# Designing a minibinder against a Flammeovirga DUF4194 protein

The target is a DUF4194 domain-containing protein from Flammeovirga, possibly a single domain of it: MPRENYNKQIFEILSKGHFISSNSINSTQKKLYQYLEKEKEATQDYFDQIGFYLVEGKDCFYFSREEEKSTLKSKLERAMRWISILDFFKSYDESFGVGTQITPSEISSIIGVNQNLKNKLNLLKRITKKEKYDESVNELFEILKKEGFVEVIDDLSMTYKVLNSFSYLEELILSIDIEEPTTNEN

The starting binder has 68 residues: MRRRSRRFSYEDFLEWLERKIADAINSPDGLSILLELIGQALDYMDNFTAEQLHEIVDILRKAFRALL

Folding the sequences together gives this model.
Amino acid sequence: MPRENYNKQIFEILSKGHFISSNSINSTQKKLYQYLEKEKEATQDYFDQIGFYLVEGKDCFYFSREEEKSTLKSKLERAMRWISILDFFKSYDESFGVGTQITPSEISSIIGVNQNLKNKLNLLKRITKKEKYDESVNELFEILKKEGFVEVIDDLSMTYKVLNSFSYLEELILSIDIEEPTTNEN
Amino acid sequence: MRRRSRRFSYEDFLEWLERKIADAINSPDGLSILLELIGQALDYMDNFTAEQLHEIVDILRKAFRALL
Repeated sequence: MPRENYNKQIFEILSKGHFISSNSINSTQKKLYQYLEKEKEATQDYFDQIGFYLVEGKDCFYFSREEEKSTLKSKLERAMRWISILDFFKSYDESFGVGTQITPSEISSIIGVNQNLKNKLNLLKRITKKEKYDESVNELFEILKKEGFVEVIDDLSMTYKVLNSFSYLEELILSIDIEEPTTNEN
Repeated sequence: MRRRSRRFSYEDFLEWLERKIADAINSPDGLSILLELIGQALDYMDNFTAEQLHEIVDILRKAFRALL
């Protein structure tokens, strides 16, 4: 495959704010990851010329996002939302993290008898906007999927796999820089 | 310095924060405690100087990493 076709496919994924993860079961992502491992510097140089900064994270690639000029308040509020989602999943399974395989039905089946988990899911209803617990759990997975942190690996069982991009969430949840008002107005 | 209405004390907040972080590290509910701490930092946001806020955020960042 010509380098131009690789760069196009990489751009189509990364420019949308998604990730190319080495542990994805998607054959296109695996192929692109292997290409990026071999051609990292040339690919970084190519995208740098057009204003996109290719970054190698923990076993994934992504474009460095220009930080939106947002207040520290907004960054802390976003961190709270993500930490509350993580807290829920870790309360279900303390080992939840990159590589975890899990189904929404496994979680939903114990909500009725696990009061701590139920309480945390009830607090998350502001985020999921679902009244039923099974729908709320499903929505949490859709939120993670839309951001590229999980993928469906078996449509019949609806098994999700946590991708390497999830390390990005863990490392950056509280990577909050305070903008000095006088220097950031430019 | 338990008197809530007297005035805000950054030193009291920092002492309280450090005690709660110690609780979080030793607790199975550590992330829930961290959520509470971030919420309190937001509640007192206007009481911090820029330098104090940097210190609070750095402390919270380190606490989160310790809980992972």

The site is mostly helical. The target offers a nonpolar surface including L72, L76, M80, I83, L86, I173 and L174, alongside charged residues such as K73, D87, K90, K120 and E170. The binder meets it with helices 2 and 3.

Every structure and every effect on binding described here is computed, not measured. Each mutant is built from the best design so far, the incumbent, and compared with it.

## Helix 2 and its neighbors

The first mutant carries L31→S. Binder L31 rests against target L86, D87 and K90. The serine form is predicted to grip the target far less tightly, and no reliable pose emerges. Serine is probably too small and polar to cover L86 and the carbon portion of K90.

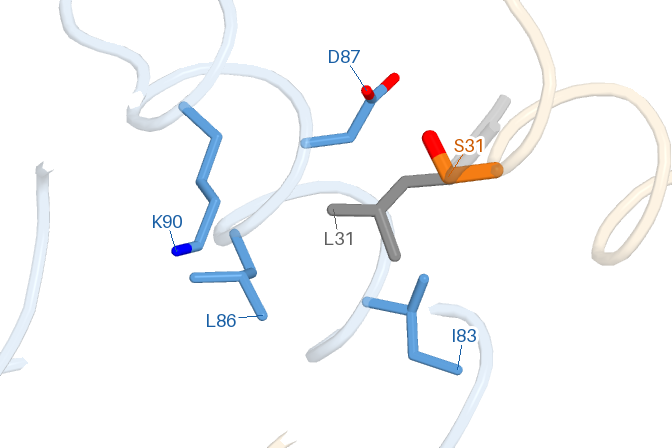
L31→S overlaid on the incumbent's pose near target I83, L86, D87 and K90, with the old side chain gray, the new one orange and target residues blue. Throughout, dashed lines are the polar contacts of just the one model drawn; only those that persist from model to model count as bonds in the text.

Next, L31→V comes with L42→F and L60→M. Besides the contacts of L31, binder L42 lies on target K73 and L76, while L60 grazes L174. Taken together, the replacements appear in the model to disfavor binding strongly. The pose is again uncertain, so contacts cannot tell us which is responsible.

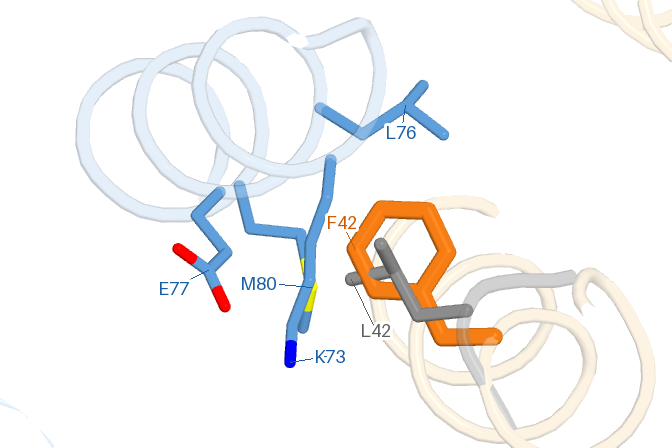
L42→F overlaid on the incumbent's pose near target K73, L76, E77 and M80.

Another mutant combines R3→E, Y44→N and V57→I. Binder R3 and Y44 make no lasting target contact, and V57, on helix 3, touches target L72 and I176. Computationally, this binder compares favorably with the incumbent and takes its place, so all three replacements carry forward. I57 reaches L72, L76 and L174. Its extra carbon may fill that nonpolar patch better, although the other two replacements could contribute without touching the target.

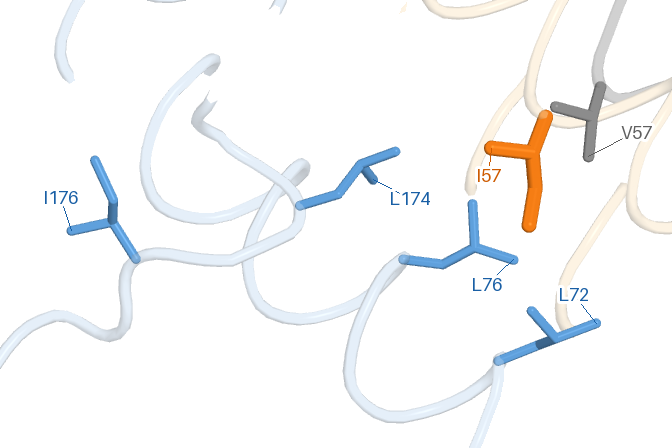
V57→I with target L72, L76, L174 and I176.

Now consider S32→G, M45→L and F64→L. Binder S32 hydrogen-bonds to target D87, M45 meets L72 and K73, and F64 spans I83, L86, L169, E170 and I173. The predicted call is much worse. G32 bonds to D87 through its backbone and L45 keeps the same partners, but L64 touches only I83, I173 and L174. Losing the broad ring is one plausible cause. Binder D29 also ends up near the like-charged D87.

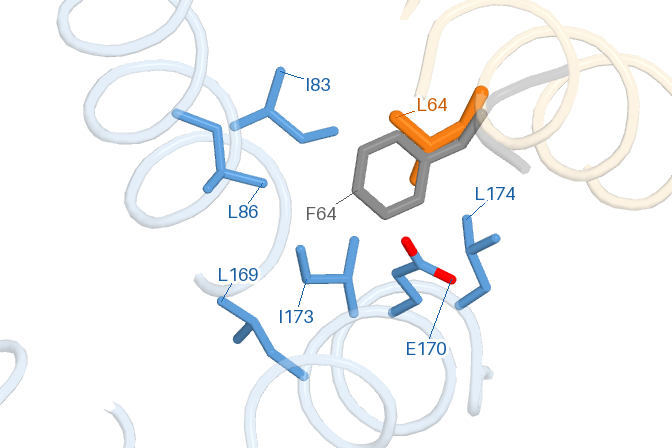
F64→L with target I83, L86, L169, E170, I173 and L174.

## The helix 2 face over target M80 and I83

Here the replacements are L34→D, L35→W and G39→W. Binder L34 leans on target I83, L35 covers M80, I83 and S84, and G39 only brushes M80. When all three are introduced, the modelled complex is far weaker. W35 keeps the leucine's partners and W39 reaches E77, M80 and R126, but D34 leaves I83. The binder shifts, pulling L31 off I83, L86 and K90. Two bulky rings and a new charge may be more than this face can accommodate.

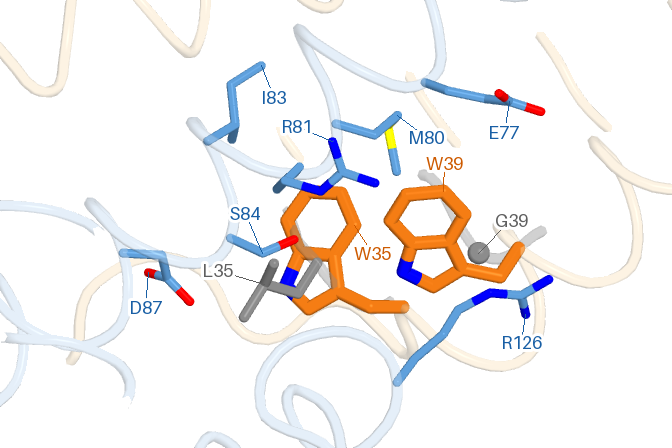
L35→W and G39→W, with the old binder laid onto the new pose, near target M80, I83, S84 and R126.

The next mutant has L31→S, L35→N and L42→E. These three binder leucines cover a strip of the target running from K73 past M80 to K90. This form is expected to hold the target much less tightly, and it has no dependable pose. Stripping away nonpolar surface is the likely reason, but L31→S is damaging even alone, so we learn little about the other two.

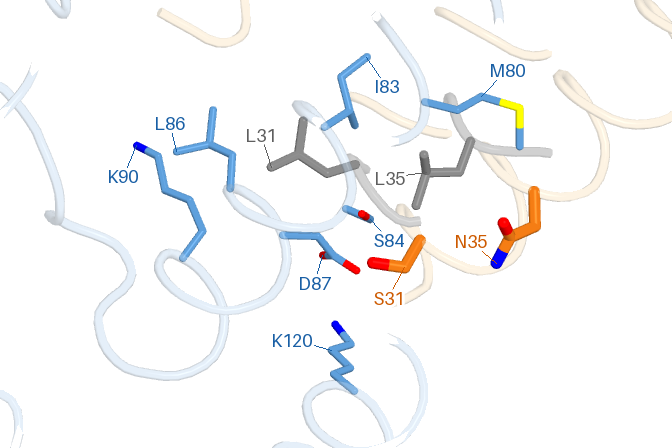
L31→S and L35→N overlaid on the incumbent's pose near target M80, I83, L86 and D87.

L35→I rearranges the side chain that covers target M80, I83 and S84. On its own, it appears to favor binding in the calculation, and it joins the incumbent. I35 touches I83, S84 and D87, while binder I38 gains target A79. Isoleucine has the same size as leucine but branches nearer the backbone, which may let the helix seat more snugly.

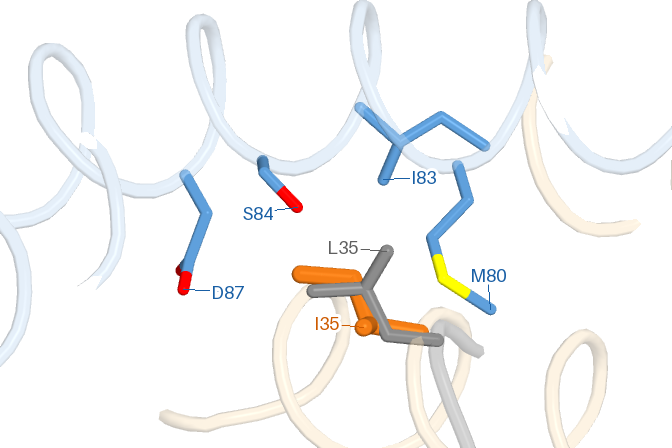
L35→I with target M80, I83, S84 and D87.

I35→A shortens that same side chain, now resting on target I83, S84 and D87. Computationally, the alanine binder compares unfavorably with the incumbent. A35 hardly reaches the target, the pose moves, and binder R61 loses its salt bridge to target E170. A lone methyl group probably leaves this space underfilled.

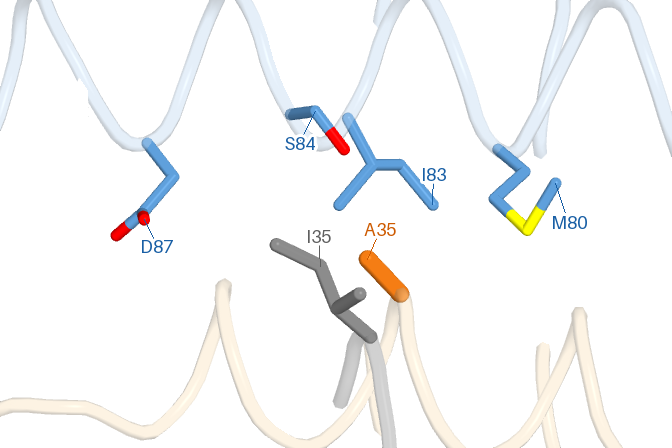
I35→A with target M80, I83, S84 and D87.

L34→F puts a ring where the binder's leucine meets target I83. The predicted call is worse. F34 still touches I83, but the binder moves, with L31 losing I83 and K90 and I38 losing A79. The larger side chain seems to keep its own contact at its neighbors' expense.

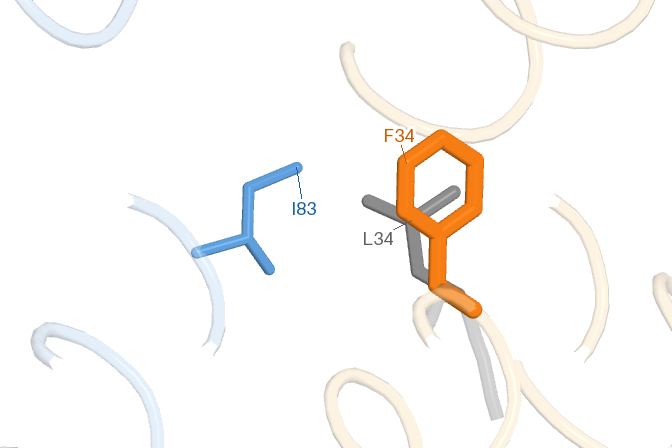
L34→F with target I83.

## Target D87 and the surface around I173

S32→N replaces the binder serine that, in this incumbent, hydrogen-bonds to both target D87 and K120. With it, the computed complex is weaker. N32 makes neither bond, binder D29 sits near the like-charged D87, and the R61 bridge to target E170 disappears. A short hydroxyl can both donate and accept a hydrogen bond, and the longer amide apparently cannot adopt the same geometry.

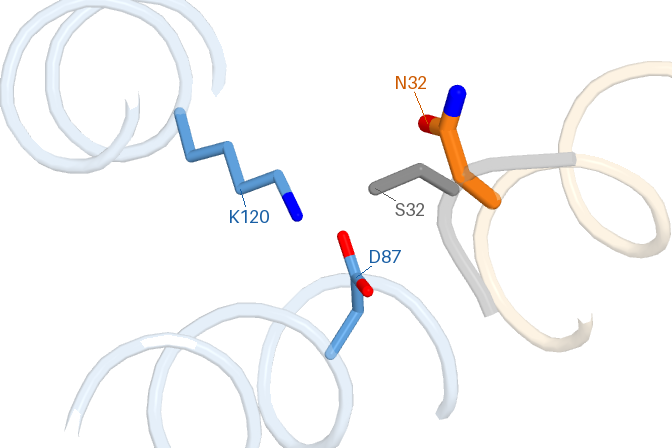
S32→N with target D87 and K120.

F64→S removes the binder ring that spans target I83, L86, L169, E170 and I173. The serine form is predicted to grip less tightly. S64 keeps only I173, and the pose shifts. The ring probably matters because it covers two stretches of target helix at once.

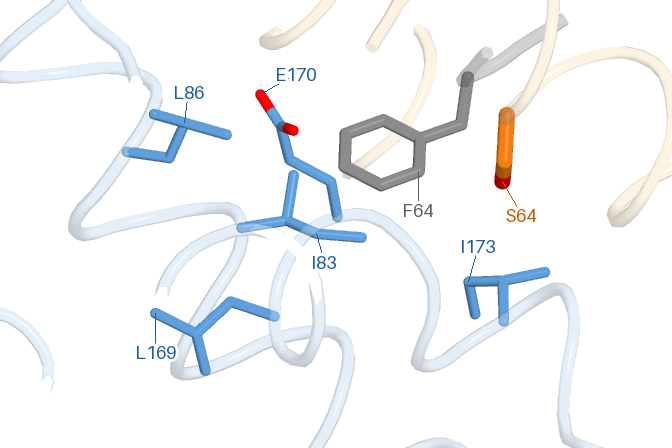
F64→S with target I83, L86, L169, E170 and I173.

Then come S32→H, H54→T and F64→Y. Binder S32 bonds to target D87 and K120, H54 skims L72, and F64 fills the patch around I173. Together they appear to disfavor binding in the model. In a shifted pose, H32 loses both hydrogen bonds and T54 meets target I178. Y64 gives up L169 but bonds to the backbone of E170. The lost serine bonds may outweigh these gains, though tyrosine's own effect is not isolated.

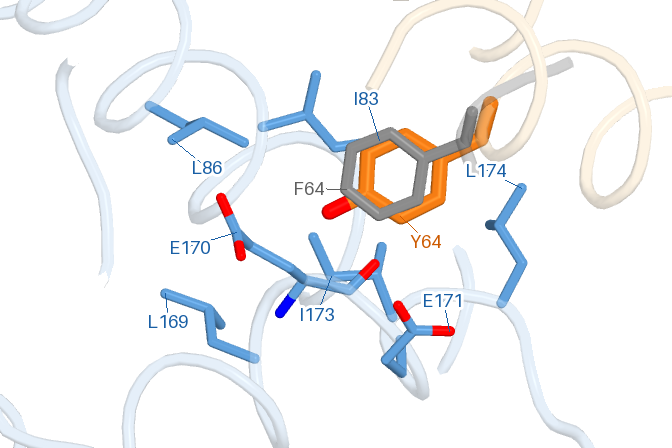
F64→Y with target I83, L86, L169, E170 and I173.

L31→I alters the branching of the binder residue lying across target I83, L86, D87 and K90. Computationally, this binder compares very unfavorably with the incumbent. The pose changes and I31 retains only D87. The same swap helps at position 35, but this spot seems to need leucine's particular shape, since a nonpolar side chain of equal size is not enough.

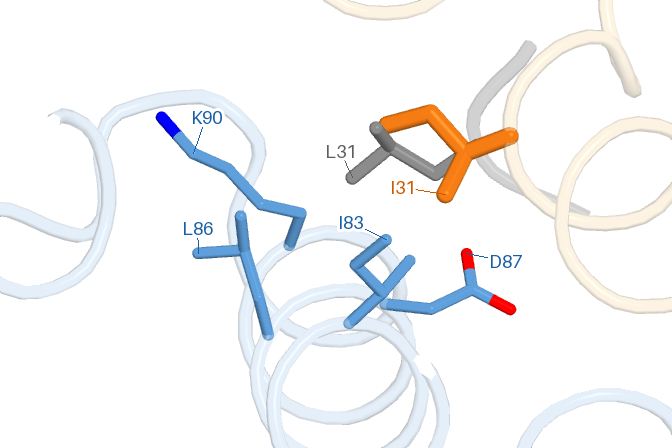
L31→I with target I83, L86, D87 and K90.

## Helix 3 over target L72

This mutant combines L17→F, I57→V and A63→V. Binder L17 and A63 have no stable target contact, while I57 touches target L72, L76 and L174. The predicted call is worse. The binder shifts, and V57 meets L72 and I176, as it does in the starting design. That fits a preference for isoleucine, although the other replacements might disturb the binder's own packing.

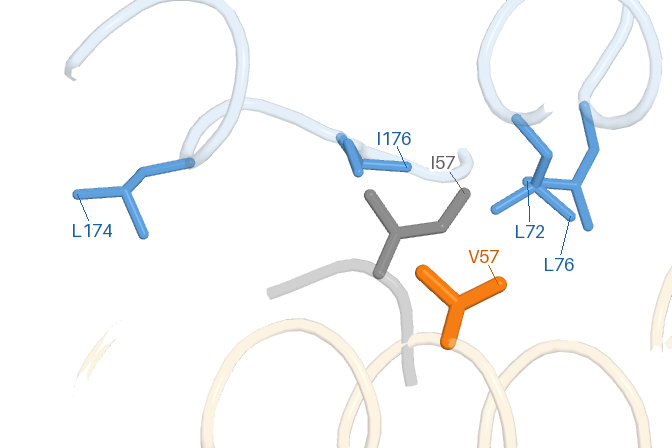
I57→V with target L72, L76, L174 and I176.

A50→T, L53→Q and H54→S all sit near target L72, which binder L53 presses against and the other two just graze. When they are introduced, the modelled complex is far weaker. None of the new residues makes firm contact with L72, and in the shifted pose binder L31 and L34 both leave I83. Losing the nonpolar L53 is a reasonable suspect, but it is not tested alone.

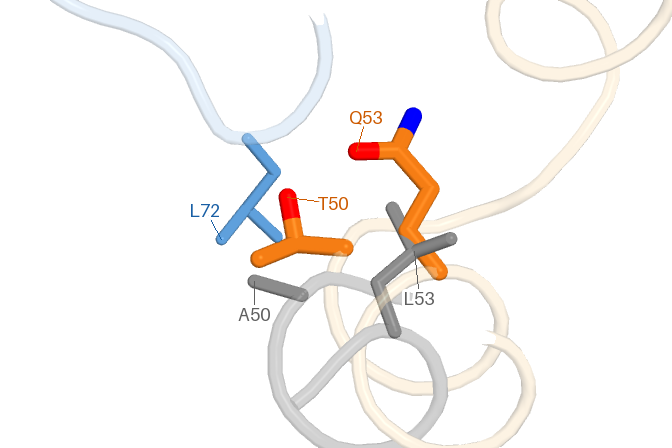
A50→T and L53→Q with target L72.

## What this target wants

The best design carries R3→E, L35→I, Y44→N and V57→I. It has a confidently modelled interface and is predicted to bind better than the starting design.

Its sequence is: MRERSRRFSYEDFLEWLERKIADAINSPDGLSILIELIGQALDNMDNFTAEQLHEIIDILRKAFRALL

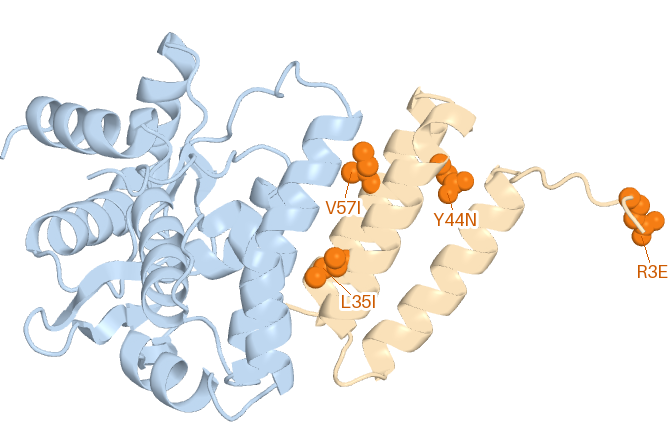
The whole final complex, with the target pale blue, the binder pale orange and side chains that differ from the start as orange spheres.

The predictions favor closely fitted nonpolar side chains with a few well-placed polar ones. The clearest preferences are on binder helix 2: leucine at 31 over target I83, L86 and K90, serine at 32 between D87 and K120, leucine at 34 against I83, and isoleucine at 35 beside S84. Binder I38, L42 and M45 continue the nonpolar strip toward target L72, though their individual roles are untested.

On helix 3, the predictions favor phenylalanine at 64, spanning target I83, L86 and I173. Evidence from combined replacements also supports L53 and I57 over target L72, and binder R61 supplies a salt bridge to E170.

The predictions argue against small or polar side chains in these nonpolar positions, extra bulk at 34, longer side chains at 32, and treating leucine and isoleucine as interchangeable.